# Editing an antibody Fv against a Bacteroidales DUF3127 protein

The target is a DUF3127 domain-containing protein from Bacteroidales: MEIKGRIIHVLPLQEGVSKAGNPWKKQEYVLETEEQYPRKVCFNLFGDKVDQYPAAIGDDVTVSFDLESREFNGRWYTDVRAWKIEKSAPAAQAVPDMPPMPNDIPPFPPAPAAPDLAPSSTDDLPF

The starting Fv, with its heavy chain (HC) and light chain (LC) each numbered sequentially, is: VH: QVQLQQPGSELVRPGASVKLSCKASGYNFTVRLFHWVKQRPGQGLEWIGNIDRIFLIINYNEKFKRKATLTVDTSSNTAYMELSSLTSEDSAVYFCTVFARLYWGQGTSVTVSS VL: DVVMTQTPLSLPVSLGDQASISCRSSQSLVDFLGDNNLHWYLQKPGQSPKLLIYKASNRLSGVPDRFSGSGSGTDFTLKISRVEAEDLGVYFCSQDITLPYTFGGGTKLEIK

All structures and outcomes here come from computation, not experiment.

## The heavy-chain loops and their light-chain neighbours

Following HC H35R and LC F32L, the binder is predicted to bind far more weakly than the starting design, our incumbent. HC His35 in CDR-H1 grazes target Glu15, and LC Phe32 in CDR-L1 packs against target Pro110. Arginine might seem a good partner for glutamate, but the mutant has no reliable pose, and either edit could be responsible.

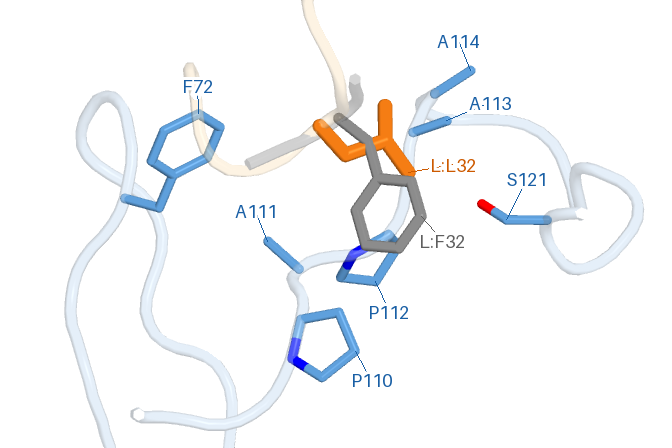
LC F32L overlaid on the earlier pose near target Phe72 and Pro110, with the old side chain gray, the new one orange and target residues blue. The close-ups each come from a single predicted structure, whose polar contacts are dashed; some don't hold up in repeat predictions, and the text doesn't count them.

The HC I57L, N59S mutant is expected to keep about the same affinity, and the incumbent stays. In CDR-H2, Leu57 brushes target Val10 just as isoleucine does, and neither residue at HC 59 makes steady contact. The pose shifts and HC Phe55 picks up target Ala55, to no evident benefit.

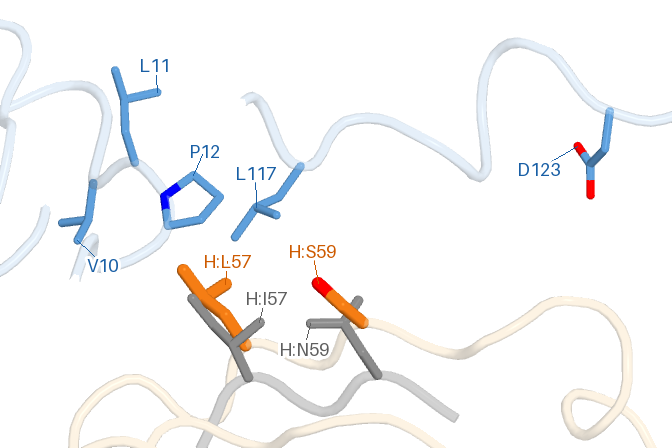
HC I57L and N59S with target Val10, Leu11 and Pro12.

Versus the incumbent, the HC G26Y, Y103Q mutant is probably a much weaker binder. HC Gly26 in CDR-H1 has no lasting target contact, and HC Tyr103 in CDR-H3 only skims target Pro23. Such marginal contacts don't explain why the pose becomes uncertain; losing a glycine or an aromatic ring may disturb the loops themselves.

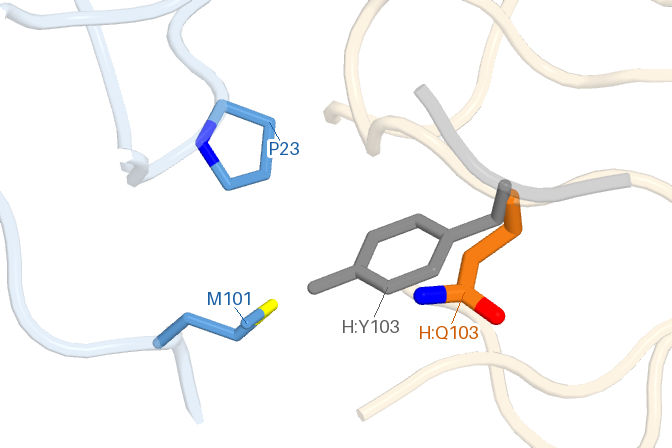
HC Y103Q overlaid on the earlier pose, with target Pro23 and Met101.

With HC Y27M, predicted binding is weaker. Neither tyrosine nor methionine at this CDR-H1 position touches the target consistently, yet the pose moves. The effect is presumably indirect, perhaps because the ring helps support the loop.

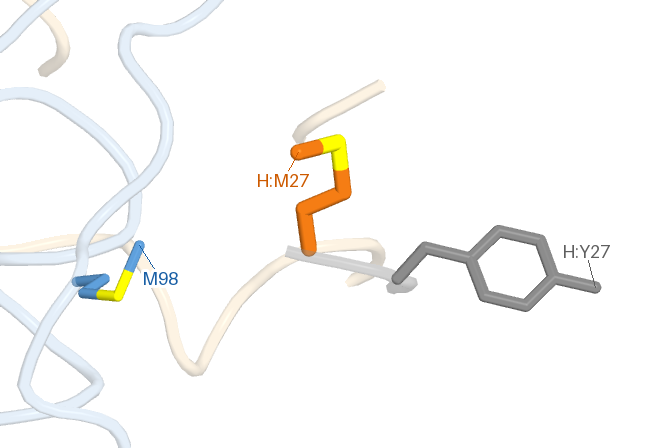
HC Y27M with target Met98.

The HC F99Y, LC Y101T mutant loses much of its computed affinity. HC Phe99 in CDR-H3 lies against target Pro23, a favorable pairing of rings, while LC Tyr101 in CDR-L3 barely reaches target Asp123. No trustworthy pose emerges, so we cannot tell whether the added hydroxyl or the lost light-chain ring is the trouble.

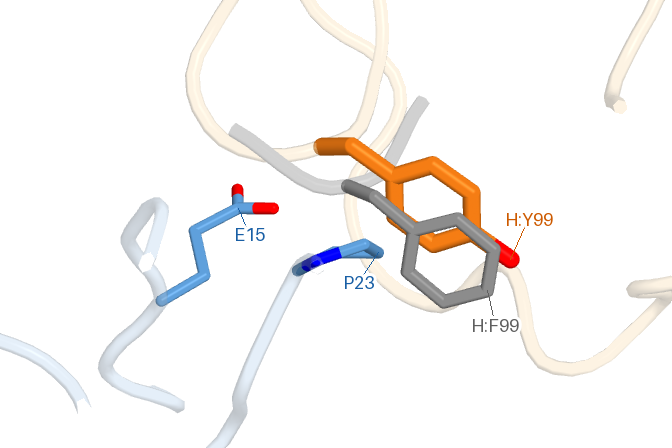
HC F99Y with target Glu15 and Pro23.

Against the incumbent, the HC R32I, F55L mutant is likely to bind far less well. HC Arg32 in CDR-H1 packs on target Leu13 and hydrogen-bonds to Gln27, while HC Phe55 in CDR-H2 covers target Val10, Gln27 and Tyr29. The mutant cannot be placed with confidence, plausibly because shorter aliphatic side chains supply neither that bond nor a flat aromatic face.

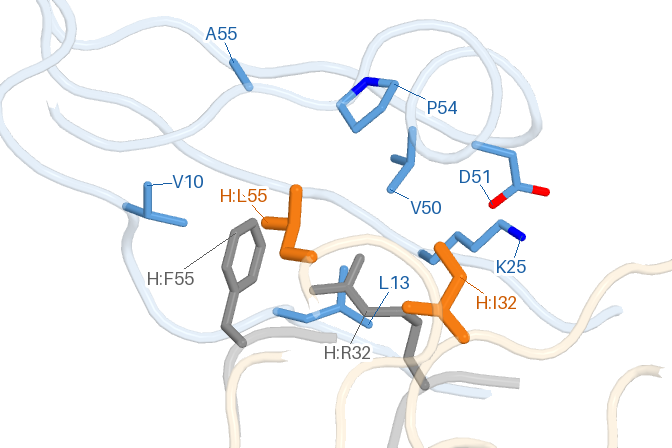
HC R32I and F55L with target Val10, Leu13, Lys25 and Asp51.

After HC R101Y and LC N37G, modelled binding weakens sharply. HC Arg101 in CDR-H3 forms a salt bridge with target Asp124, and LC Asn37 in CDR-L1 lightly touches target Leu125. The new pose is unreliable. Losing the charge is the obvious suspect, though the glycine could also loosen its loop.

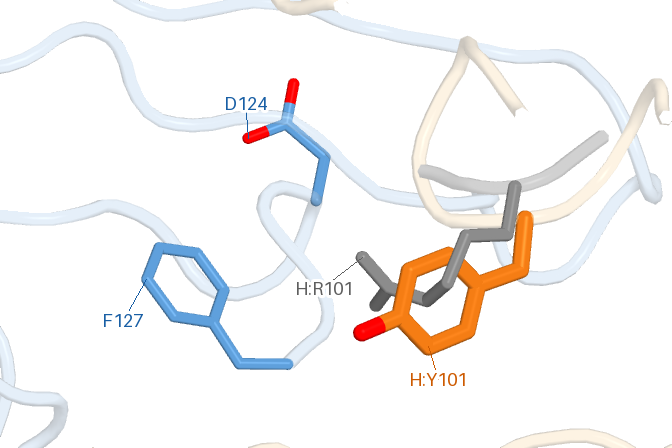
HC R101Y with target Asp124 and Phe127.

## CDR-H2 and the surrounding loops

The HC R53E mutant suffers a large predicted loss of affinity. This CDR-H2 arginine has no steady partner on the target, so direct contacts don't account for the failure to find a dependable pose. Reversing the charge may upset the loop or repel a target rich in acidic residues.

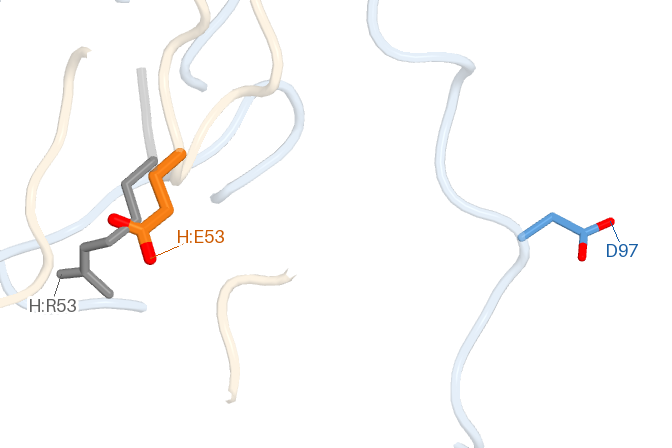
HC R53E with target Asp97.

Compared with the incumbent, the HC F55Y, LC N58D mutant is probably the stronger binder, and it becomes the new incumbent. The pose adjusts, and HC Tyr55 keeps the packing on target Val10, Gln27 and Tyr29 while adding hydrogen bonds to Tyr29 and the backbone of Ala55. A ring with a polar tip appears well matched to this partly polar patch. In CDR-L2, LC Asp58 just reaches target Lys19, where asparagine made no steady contact, so charge attraction may contribute too.

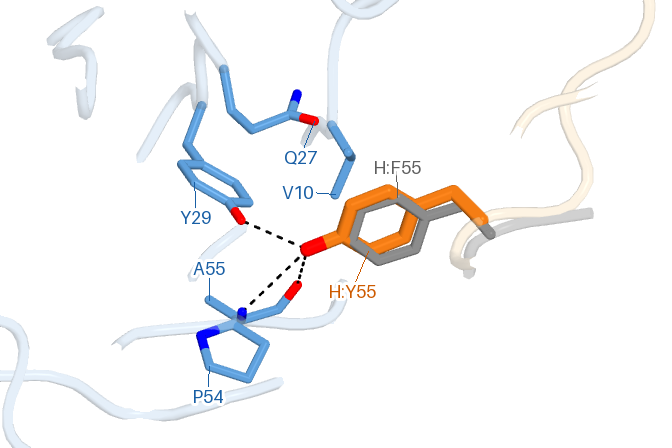
HC F55Y with target Val10, Gln27, Tyr29 and Ala55.

Following HC D52Y and L102I, the binder is expected to bind far more weakly. HC Asp52 in CDR-H2 grazes target Leu13, and HC Leu102 in CDR-H3 packs against target Val17 and Pro23. The mutant's placement is uncertain. Tyrosine may be too bulky, or isoleucine's branching may spoil a close hydrophobic fit.

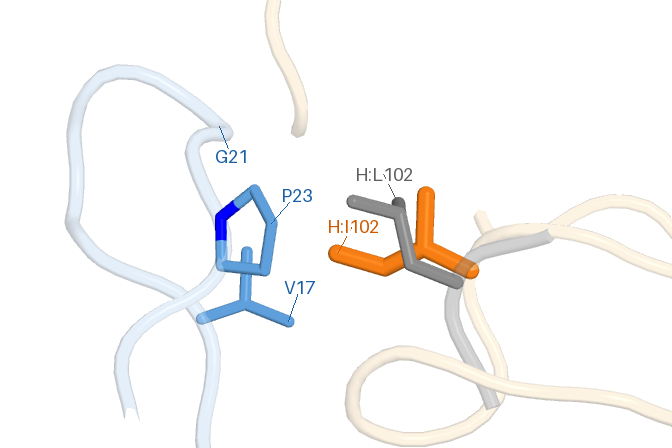
HC L102I overlaid on the earlier pose, with target Val17, Gly21 and Pro23.

The HC Y55I, Y103W mutant loses a great deal of predicted affinity. Isoleucine cannot reproduce the ring packing of HC Tyr55 or its bonds to target Tyr29 and Ala55, and tryptophan adds bulk where HC Tyr103 only brushes target Pro23. No convincing pose results. The outcome fits a need for a ring at HC 55, although both aliphatic replacements come paired with another edit.

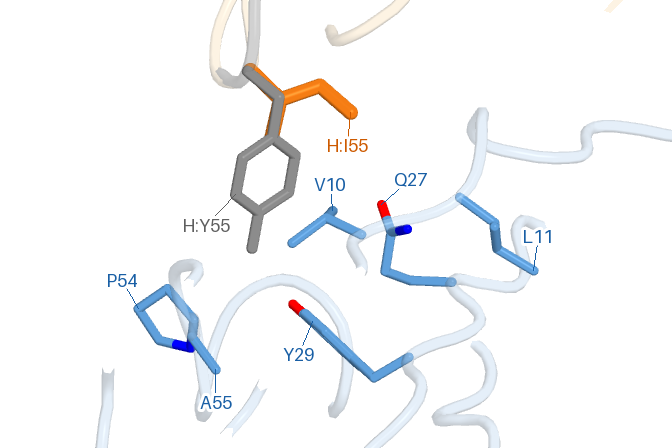
HC Y55I with target Val10, Gln27, Tyr29 and Ala55.

Versus the incumbent, the HC Y55F, R101S mutant is probably much the weaker binder. It gives up the hydroxyl that bonds to target Tyr29 and Ala55, along with the salt bridge from HC Arg101, whose partner in the incumbent is now target Glu15. Since the starting design tolerates phenylalanine, I suspect the missing arginine is the main reason the pose becomes doubtful.

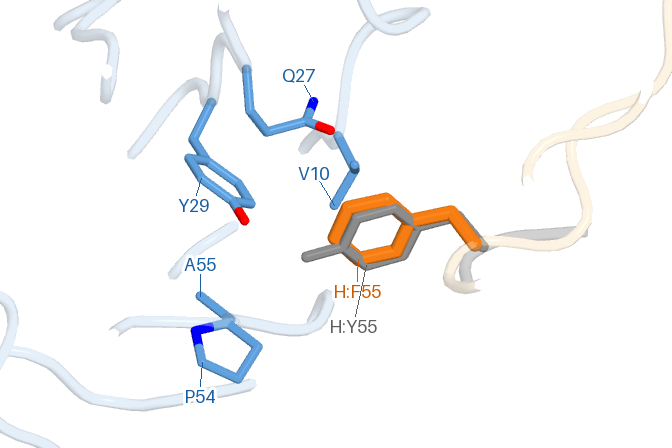
HC Y55F overlaid on the earlier pose, with target Val10, Gln27, Tyr29 and Ala55.

With HC V31P and R32L in CDR-H1, computed binding falls steeply. HC Val31 makes no steady contact, but HC Arg32 engages target Leu13 and Gln27. Once again a hydrophobic replacement, unable to bond to the glutamine, accompanies an unreliable pose. Proline could also distort the backbone, so the blame remains open.

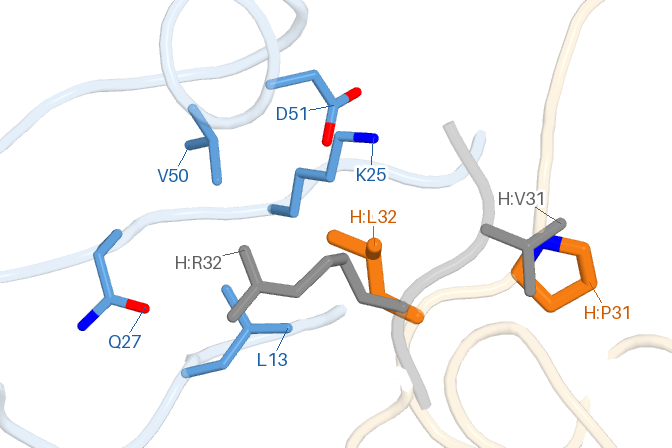
HC V31P and R32L with target Leu13, Lys25, Gln27 and Asp51.

## The light-chain face and the heavy-chain rim

The LC Y54V mutant gains predicted affinity and takes over as the incumbent. The framework tyrosine packs on target Gly16 and Val17 and hydrogen-bonds to the Val17 backbone, whereas valine only brushes Val17 and Ser18. However, the pose shifts and LC Leu51 now packs against target Val17. My reading is that the smaller side chain lets this strand settle better against the framework, outweighing the lost bond.

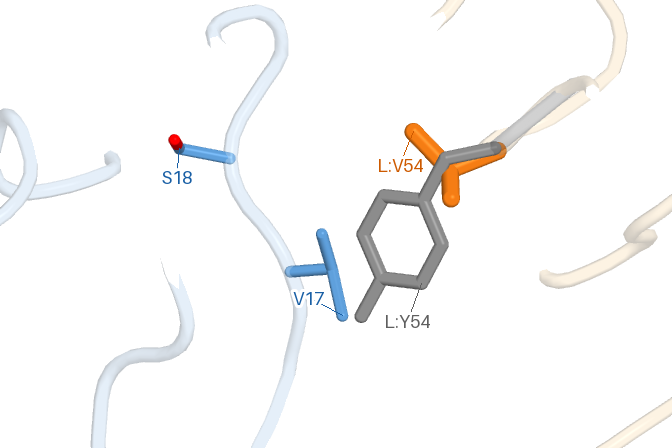
LC Y54V with target Val17 and Ser18, the old binder overlaid on the new pose.

Relative to the incumbent, the HC F29L, I57Y mutant is likely the stronger binder, and both edits carry forward. HC Ile57 only skims target Val10, Leu11 and Pro12. With a shift in pose, tyrosine packs on Val10 and Pro12 and hydrogen-bonds to the Val10 backbone. It seems to offer reach and polarity that isoleucine and leucine lack. HC 29 in CDR-H1 has no steady contact before or after, though an indirect contribution cannot be excluded.

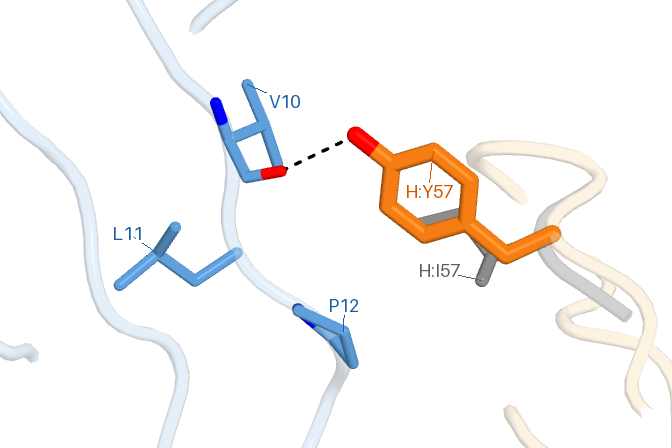
HC I57Y with target Val10, Leu11 and Pro12.

Following LC L33N and L99A, the binder is predicted to bind about as strongly as before, and the incumbent stands. LC Leu33 in CDR-L1 makes glancing contact with target Arg70, Phe72, Asp116 and Ala118 through Ser120, while asparagine grazes only Ala118. LC 99 in CDR-L3 has no steady contact either way. These peripheral touches apparently add little.

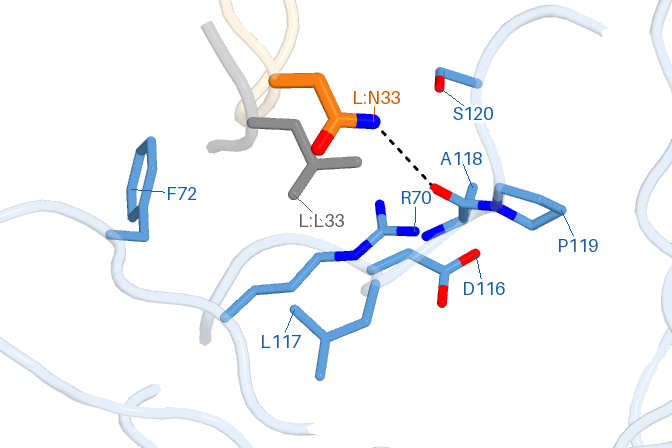
LC L33N with target Arg70, Phe72 and Asp116 through Ser120.

## What the target wants from a binder

The best design carries HC F29L, F55Y and I57Y with LC Y54V and N58D. It has a confidently modelled interface and is predicted to bind far better than the start: VH: QVQLQQPGSELVRPGASVKLSCKASGYNLTVRLFHWVKQRPGQGLEWIGNIDRIYLYINYNEKFKRKATLTVDTSSNTAYMELSSLTSEDSAVYFCTVFARLYWGQGTSVTVSS VL: DVVMTQTPLSLPVSLGDQASISCRSSQSLVDFLGDNNLHWYLQKPGQSPKLLIVKASDRLSGVPDRFSGSGSGTDFTLKISRVEAEDLGVYFCSQDITLPYTFGGGTKLEIK

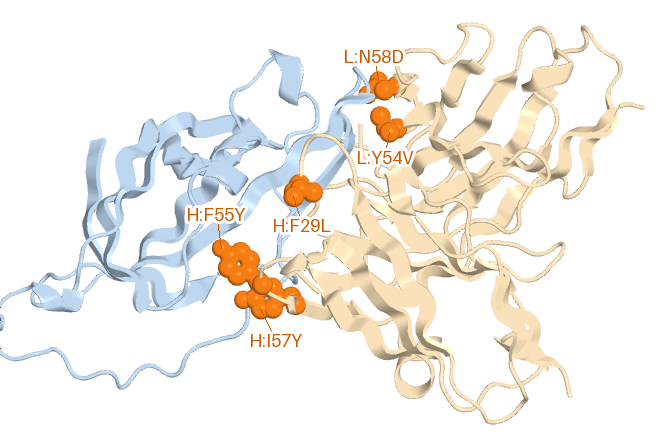
The final complex, with the target pale blue, the binder pale orange and side chains that differ from the start as orange spheres.

The predictions favor tyrosines at HC 55 and 57, where rings can cover the surface around target Val10 while hydrogen-bonding to Tyr29 and exposed backbone. They also favor keeping HC Arg32 against target Leu13 and Gln27, with HC Thr30 beside it engaging Lys25 and Asp51. Target Glu15 takes a salt bridge from HC Arg101, a hydrogen bond from HC His35 and a backbone bond from HC Ala100, with HC Leu33 packed alongside.

Target Val17 and Pro23 suit hydrophobic partners: HC Phe99 and Leu102, LC Leu51, and a compact valine in place of tyrosine at LC 54. At the edges, LC Asp58 meets target Lys19 and LC Phe32 meets target Phe72, while LC 33 and 99 and HC 59 look tolerant.

The models argue against reversing the charge at HC 53 or putting methionine at HC 27, even though neither position steadily touches the target. Removing the arginines at HC 32 and 101, or the ring at HC 55, also looks unfavorable, although that evidence comes entirely from paired edits.